Target: VirK protein from Legionella: MKKSIAFCMFVALNVQAAPLASYEQIVEAVHNGLGIRYVVDWDLCKTSVPEIPPEFSSSYTPDNVIISKKGMLASRGMTYTHEIRQAPGLGPVNQAYVYMLDNNNVLKVINRFLDPVTNIEKMKAVEATCVLGEGVKVFSIA

Starting binder, a nanobody (VHH): QVQLVETGGGLVQPGGSLRLSCTASGFTFRLYAMTWYRQAPGKQRELVAVINSDGSDTNYTDSVRGRFTISRDNTKNMVYLQMNSLKPEDTAVYYCNVYGSNSWGQGTQVTVSS

Modelled complex:
């Protein structure tokens, strides 16, 4: 009797995370203890300063998410940056930002640009409105 | 190109008043906080006053608080400094600037002397 040696070949699967399709899916992910990550193409969003086009994409992974009973999922943060792409030469800022996703799948983002020493706004706050699946994607994080 | 033109300086007696004007061009003025700086002979340039983009928030260095008022007119691209109760130590060249920028005008001389 000839016994064949089975060669087990492991195939590496390429897994691409799919974005969450709705506010409801995002809330469900958060209630199940998952984190979320925003990926925004700012050129696909409506901004409060259309005369200064963004010309970039970015991501934001909030440390904390607040879900209100009024159908709002909110996160906020602050980051030090040496320069603002839309306003070169403004010098360093603390960029304070709020992300607010509503139950109509609309993301509103407010960016404030504060002087790190005096806390005075160096530039008018920029608001952007993005539609989930158009200008913004949201992924769950295990 | 950012351009800043300061006017309104002059010679005034102690206790007098002056109003400085700054005309700004070459950028979207209404979006930016504006400042006044001053430089006395032999001293470093110092911040005097700041006004945010829509004029809703202002701040002053302690030595001028209550005597100087910064204001702006976004329809005319102008920023102003009303200087009251002037003292000899207010003698300096005054400059307006976009907050945090390195673009400077020629300034306007203020001299407070009897």

Every structure and every outcome below comes from computation and none has been checked by experiment, so all of them are predictions. Residues are numbered sequentially along each chain shown.

## Trial 1: Y99F

For the Y99F variant, the interface with the target is predicted to bind about as well as that of the starting binder, the first reference. Y99 lies in CDR3, where it hydrogen-bonds to the target's D115 and T118 and makes contact with D115, I120 and K122. F99 keeps those three packing contacts but, without a hydroxyl, loses both hydrogen bonds. The bonds may therefore add little to the predicted binding, the ring's packing being unchanged. Y99 stays in the reference.

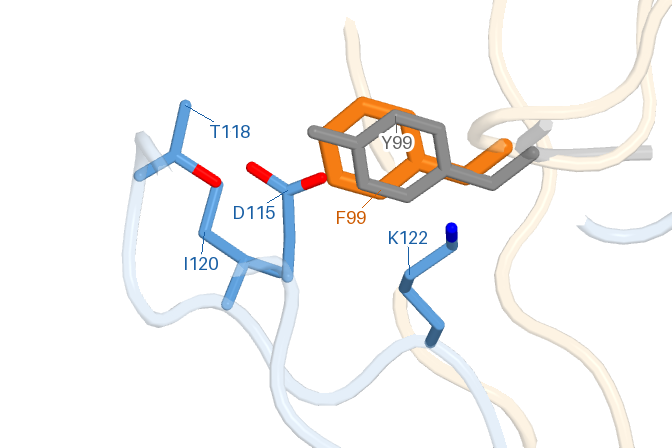
Close-up of Y99F, with the old side chain in gray, the new one in orange and target residues D115, T118, I120 and K122 in blue. Each close-up shows one of several predicted models, with close polar atoms joined by dashes; only those that persist from model to model count as bonds in the text.

## Trial 2: N52R

For binding to the target, N52R is predicted to be harmful. N52, in CDR2, sits at the edge of the interface and only grazes the target's E121. Arginine could in principle pair its positive charge with that glutamate, but the model does not place this variant with confidence, so no new contact can be read. One possible reason is that another positive charge is unwelcome in a region that already contains the target's K122 and K124. The reference keeps N52.

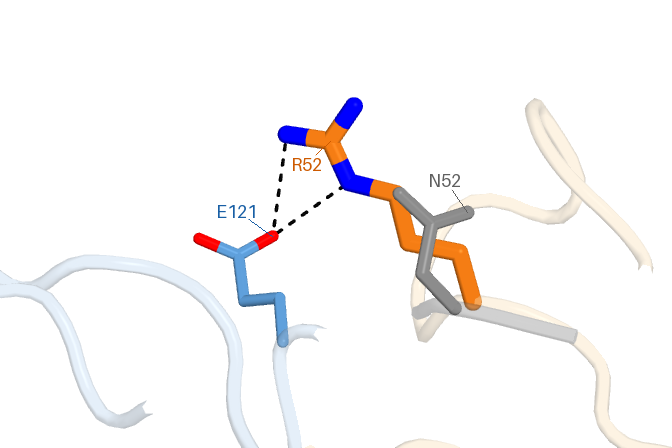
Close-up of N52R beside target residue E121.

## Trial 3: Y32S and G100R

Against the target, the variant carrying Y32S and G100R is predicted to perform far worse than the reference. In CDR1, Y32 packs against the target's A87, L90 and M123, a largely hydrophobic patch. In CDR3, G100 lies close to G89, L90, G91 and K122 without making much contact. The model gives no reliable placement for either new side chain. Serine is probably too small and polar to replace the tyrosine ring, but the two substitutions are made together and their effects cannot be separated. The reference is unchanged.

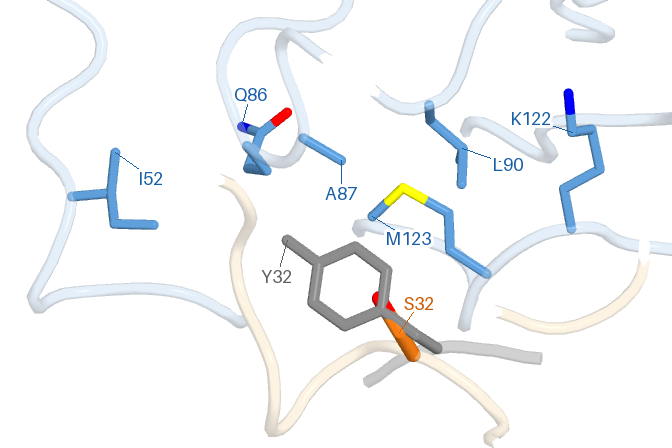
Close-up of Y32S with target residues I52, Q86, A87, L90, K122 and M123.

## Trial 4: Y32K

With Y32K, the binder is expected to bind far less tightly. This trial changes position 32 alone, replacing the ring that covers the target's A87, L90 and M123 with a flexible, charged chain. The variant has no dependable predicted pose, so the fate of those contacts is unknown. A likely reason for the drop is that lysine's charge is poorly suited to a hydrophobic patch, with the target's own K122 also nearby. Y32 remains in the reference.

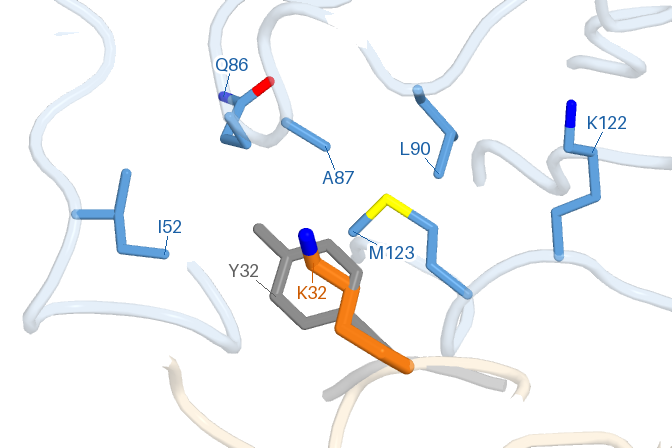
Close-up of Y32K with target residues I52, Q86, A87, L90, K122 and M123.

## Trial 5: A33K

The predicted effect of A33K on binding is strongly negative. A33, in CDR1, meets the target's K122 in two ways: its backbone hydrogen-bonds to the lysine's backbone, and its small side chain packs against the same residue. With lysine at position 33, the model no longer settles on a confident arrangement. The substitution brings both bulk and a positive charge up to a residue that is itself positively charged, and repulsion or crowding may explain the loss. The reference keeps A33.

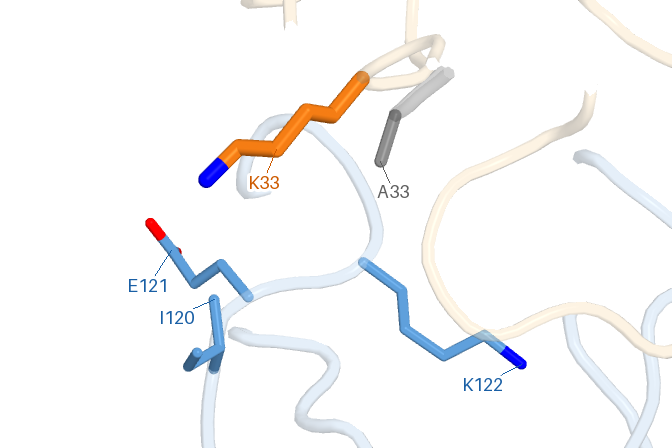
Close-up of A33K with target residues I120, E121 and K122.

## Trial 6: A33G

For the A33G variant, the interface with the target is predicted to bind better. G33 keeps the backbone-to-backbone hydrogen bond with the target's K122 and gives up only the packing of the alanine methyl group. Elsewhere, the binder's D57 now packs on I120, and R30 is no longer held close to the like-charged K124. Removing the methyl group may relieve crowding and let the two surfaces settle together more favorably. The substitution is carried forward, and the reference now has G33.

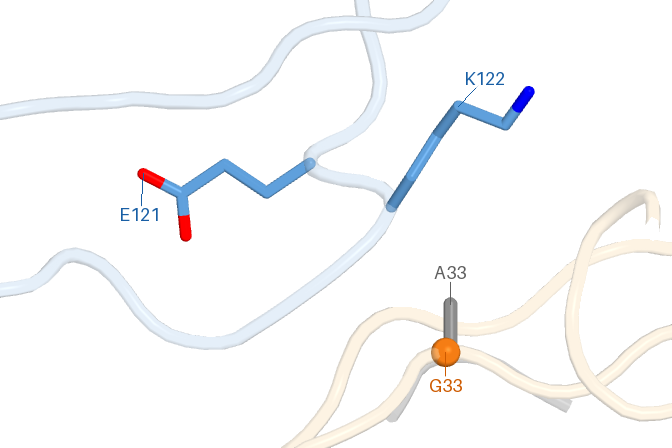
Close-up of A33G with target residues E121 and K122.

## Trial 7: G100S

For binding to the target, G100S is predicted to be inconsequential. G100 makes only marginal contact with the target's G89, L90 and K122; S100 retains a marginal contact with K122 alone. The neighboring Y99 also loses its packing on I120. These are small losses from an already thin contact, which may be why the prediction hardly moves, and the added hydroxyl forms no hydrogen bond that would offset them. The reference keeps G100.

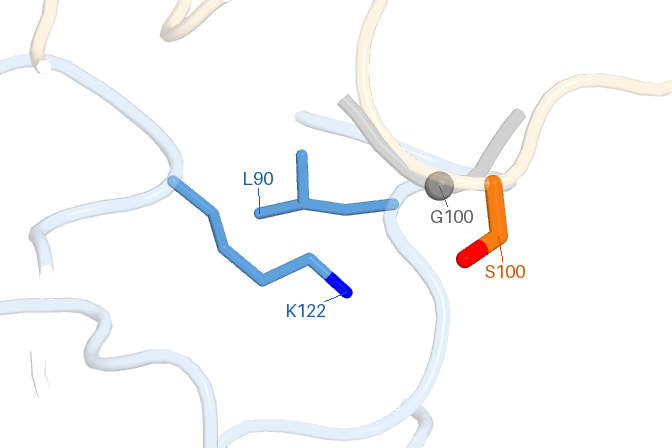
Close-up of G100S with target residues L90 and K122.

## Trial 8: L31N and S53E

Against the target, the variant carrying L31N and S53E is predicted to perform far worse than the reference. L31, in CDR1, packs on the target's I52 and K124 and shares a backbone-to-backbone hydrogen bond with K124. S53, in CDR2, packs on the same lysine. Neither N31 nor E53 can be placed confidently. Glutamate's negative charge looks compatible with K124, so the loss of leucine's hydrophobic surface may be the more costly change, though the pairing leaves this unproven. The reference keeps L31 and S53.

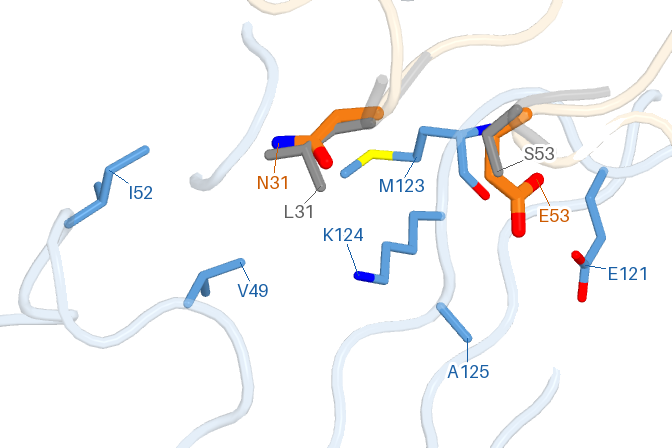
Close-up of L31N and S53E with target residues V49, I52, E121, M123, K124 and A125.

## Trial 9: Y99T

With Y99T, the binder is expected to bind far more tightly. In the reference, Y99 hydrogen-bonds to the target's D115 and T118 and packs on D115, I120, E121 and K122. T99 keeps only the packing on K122, so the predicted gain comes despite a much shorter list of contacts. The contacts themselves do not explain it. A smaller side chain may let the rest of the interface sit better, which would also fit the earlier result that phenylalanine, as large as tyrosine, brings no gain. T99 joins G33 in the reference.

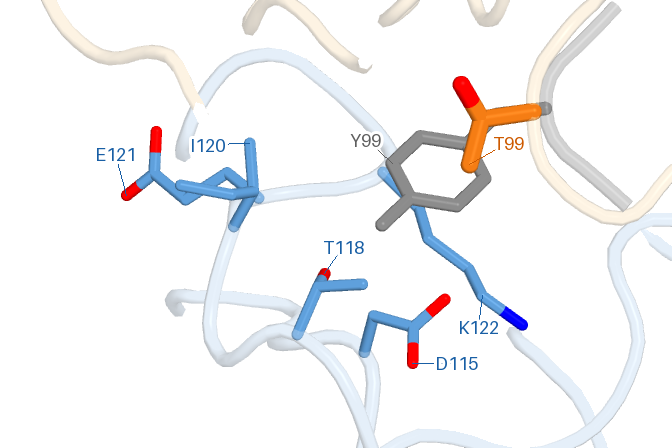
Close-up of Y99T with target residues D115, T118, I120, E121 and K122.

## Trial 10: D57W

The predicted effect of D57W on binding is strongly negative. D57, in CDR2, packs on the target's I120. Tryptophan offers a broad hydrophobic surface that might seem a good partner for isoleucine, yet the model finds no trustworthy pose for the variant. The simplest inference is that so large a side chain does not fit in the space aspartate occupies, although the loss of the negative charge could also contribute. The reference keeps D57.

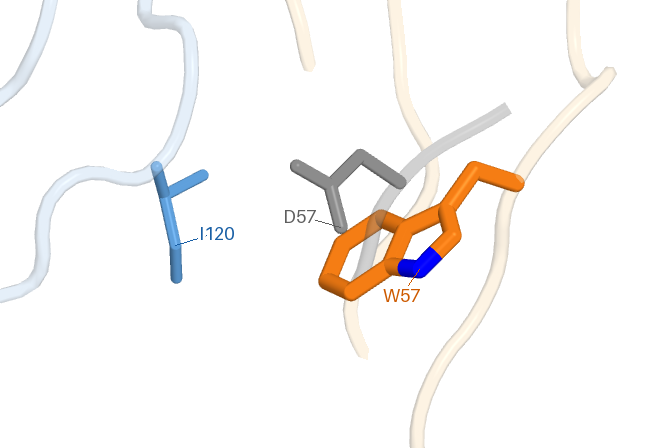
Close-up of D57W beside target residue I120.

## Trial 11: D57S and T99Q

For the variant carrying D57S and T99Q, the interface with the target is predicted to bind far worse. S57 reaches the target's I120 only weakly, where D57 packs on it properly. Q99 still packs on K122, just as T99 does. The thinner contact at position 57 may contribute, but it looks small beside the size of the predicted loss, and neither substitution can be blamed on its own. The reference keeps D57 and T99.

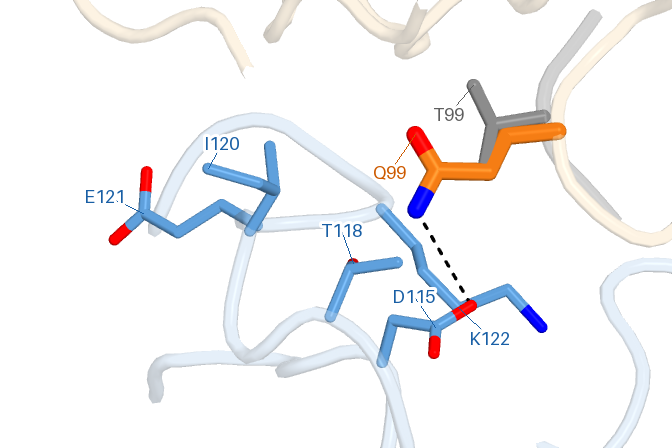
Close-up of T99Q with target residues D115, T118, I120, E121 and K122.

## Trial 12: Y32Q

For binding to the target, Y32Q is predicted to be severely harmful. In the current reference, Y32 packs on the target's L90 and M123. Glutamine is uncharged, so this trial asks whether a polar chain without lysine's charge can take over; the model again returns no confident placement. With serine, lysine and glutamine all faring badly here, the missing aromatic surface is a plausible common cause. The reference keeps Y32.

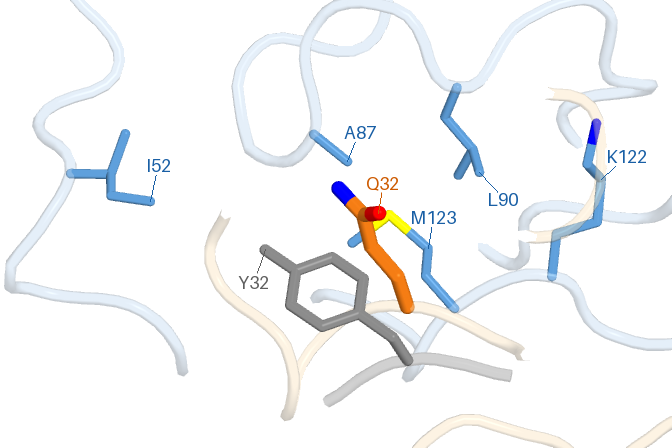
Close-up of Y32Q with target residues I52, A87, L90, K122 and M123.

## Trial 13: Y32F and N59Y

Against the target, the variant carrying Y32F and N59Y is predicted to perform better than the reference. F32 retains the aromatic ring and packs on the target's A87 as well as on L90 and M123. In CDR2, N59 packs on I120, while Y59 reaches both I120 and T118; V50 gives up its own contact with T118. The wider aromatic coverage may account for the gain, but no trial separates the two substitutions. Both are carried forward, so the reference now has F32, G33, Y59 and T99.

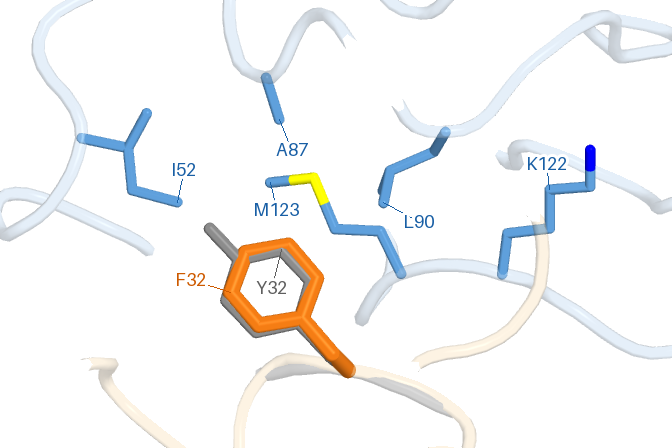
Close-up of Y32F with target residues I52, A87, L90, K122 and M123.

## Trial 14: T58I and G100N

With T58I and G100N, the binder is expected to bind far less tightly. T58, in CDR2, has only slight contact with the target's I120, and I58 does no more. N100 gains visibly: its side chain hydrogen-bonds to the backbone of L90 and packs on L90, G91 and K122. Meanwhile, the binder's L31 loses its contact with E51. That loss seems too small to explain the result, and the contacts leave the cause open. The reference keeps T58 and G100.

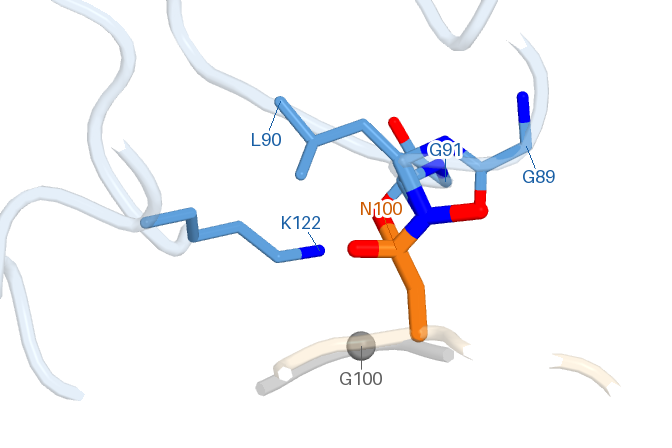
Close-up of G100N with target residues G89, L90, G91 and K122.

## Trial 15: L31F and S53T

The predicted effect of L31F combined with S53T on binding is strongly negative. F31 preserves everything listed for L31: packing on the target's E51, I52 and K124, and the backbone-to-backbone hydrogen bond with K124. T53 packs on K124 as S53 does and adds M123. On contacts alone the variant looks equal or slightly richer, so they do not explain the drop. Both new side chains are larger, and a strained fit is possible. The reference keeps L31 and S53.

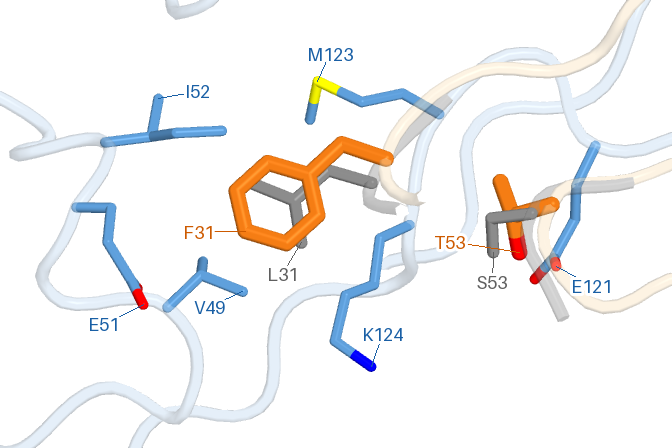
Close-up of L31F and S53T with target residues V49, E51, I52, E121, M123 and K124.

## Trial 16: G100Y

For the G100Y variant, the interface with the target is predicted to bind far worse. G100 only skims the target's G89, L90, G91 and K122, whereas Y100 packs firmly on G89 and L90. The changes elsewhere are unfavorable: R30 again lies close to the like-charged K124, and L31 no longer touches E51. The large ring may push the binder out of its preferred position. The reference keeps G100.

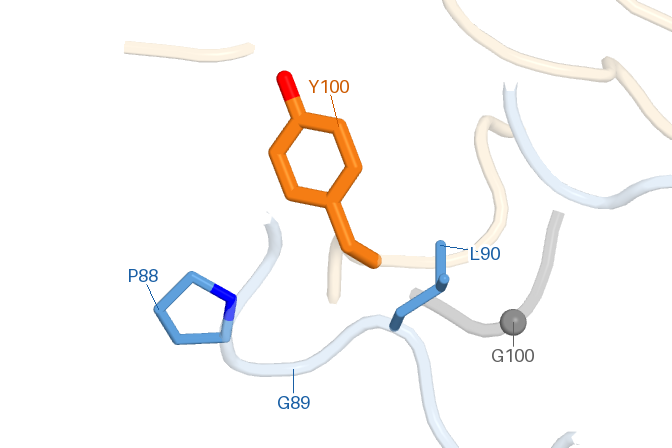
Close-up of G100Y, with the old binder laid onto the new pose, and target residues P88, G89 and L90.

## Overall best design

The best design is the reference from trial 13, with Y32F, A33G, N59Y and Y99T relative to the start. It is predicted to bind far better than the starting binder.

Final binder: QVQLVETGGGLVQPGGSLRLSCTASGFTFRLFGMTWYRQAPGKQRELVAVINSDGSDTYYTDSVRGRFTISRDNTKNMVYLQMNSLKPEDTAVYYCNVTGSNSWGQGTQVTVSS

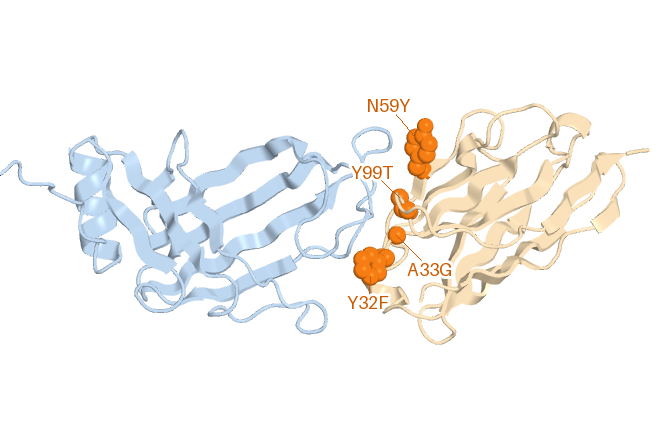
The whole final complex, with the target in pale blue, the binder in pale orange and the side chains that differ from the start as orange spheres.

## What this target wants from a binder

The predictions favor an aromatic residue at position 32, set against the target's A87, L90 and M123. Polar or charged replacements there are all predicted to do far worse, though serine is tried only alongside another change. Position 33 favors the smallest residue: glycine keeps the backbone hydrogen bond to K122, while lysine is strongly disfavored.

At position 99, compact threonine is preferred to a large ring, even though it makes fewer contacts. Glutamine fares badly there, but only together with D57S. Position 100 favors glycine and tolerates serine. Tyrosine is predicted to be far worse, as are arginine and asparagine in paired trials, so extra contacts at this site are no guide to success.

In CDR2, D57 is best left alone, and tyrosine at position 59 is promising, although its benefit is not separated from that of F32. N52 is better not exchanged for arginine. L31 and S53 both meet K124, and both paired changes to them are strongly unfavorable, without showing which position matters more. R30 forms a salt bridge with E51 and V50 packs on I120; neither is varied, so keeping them is a cautious choice rather than a tested one.

Overall, the predictions favor aromatic cover over the hydrophobic patch, small residues close to K122, and no added positive charge near the target's lysines.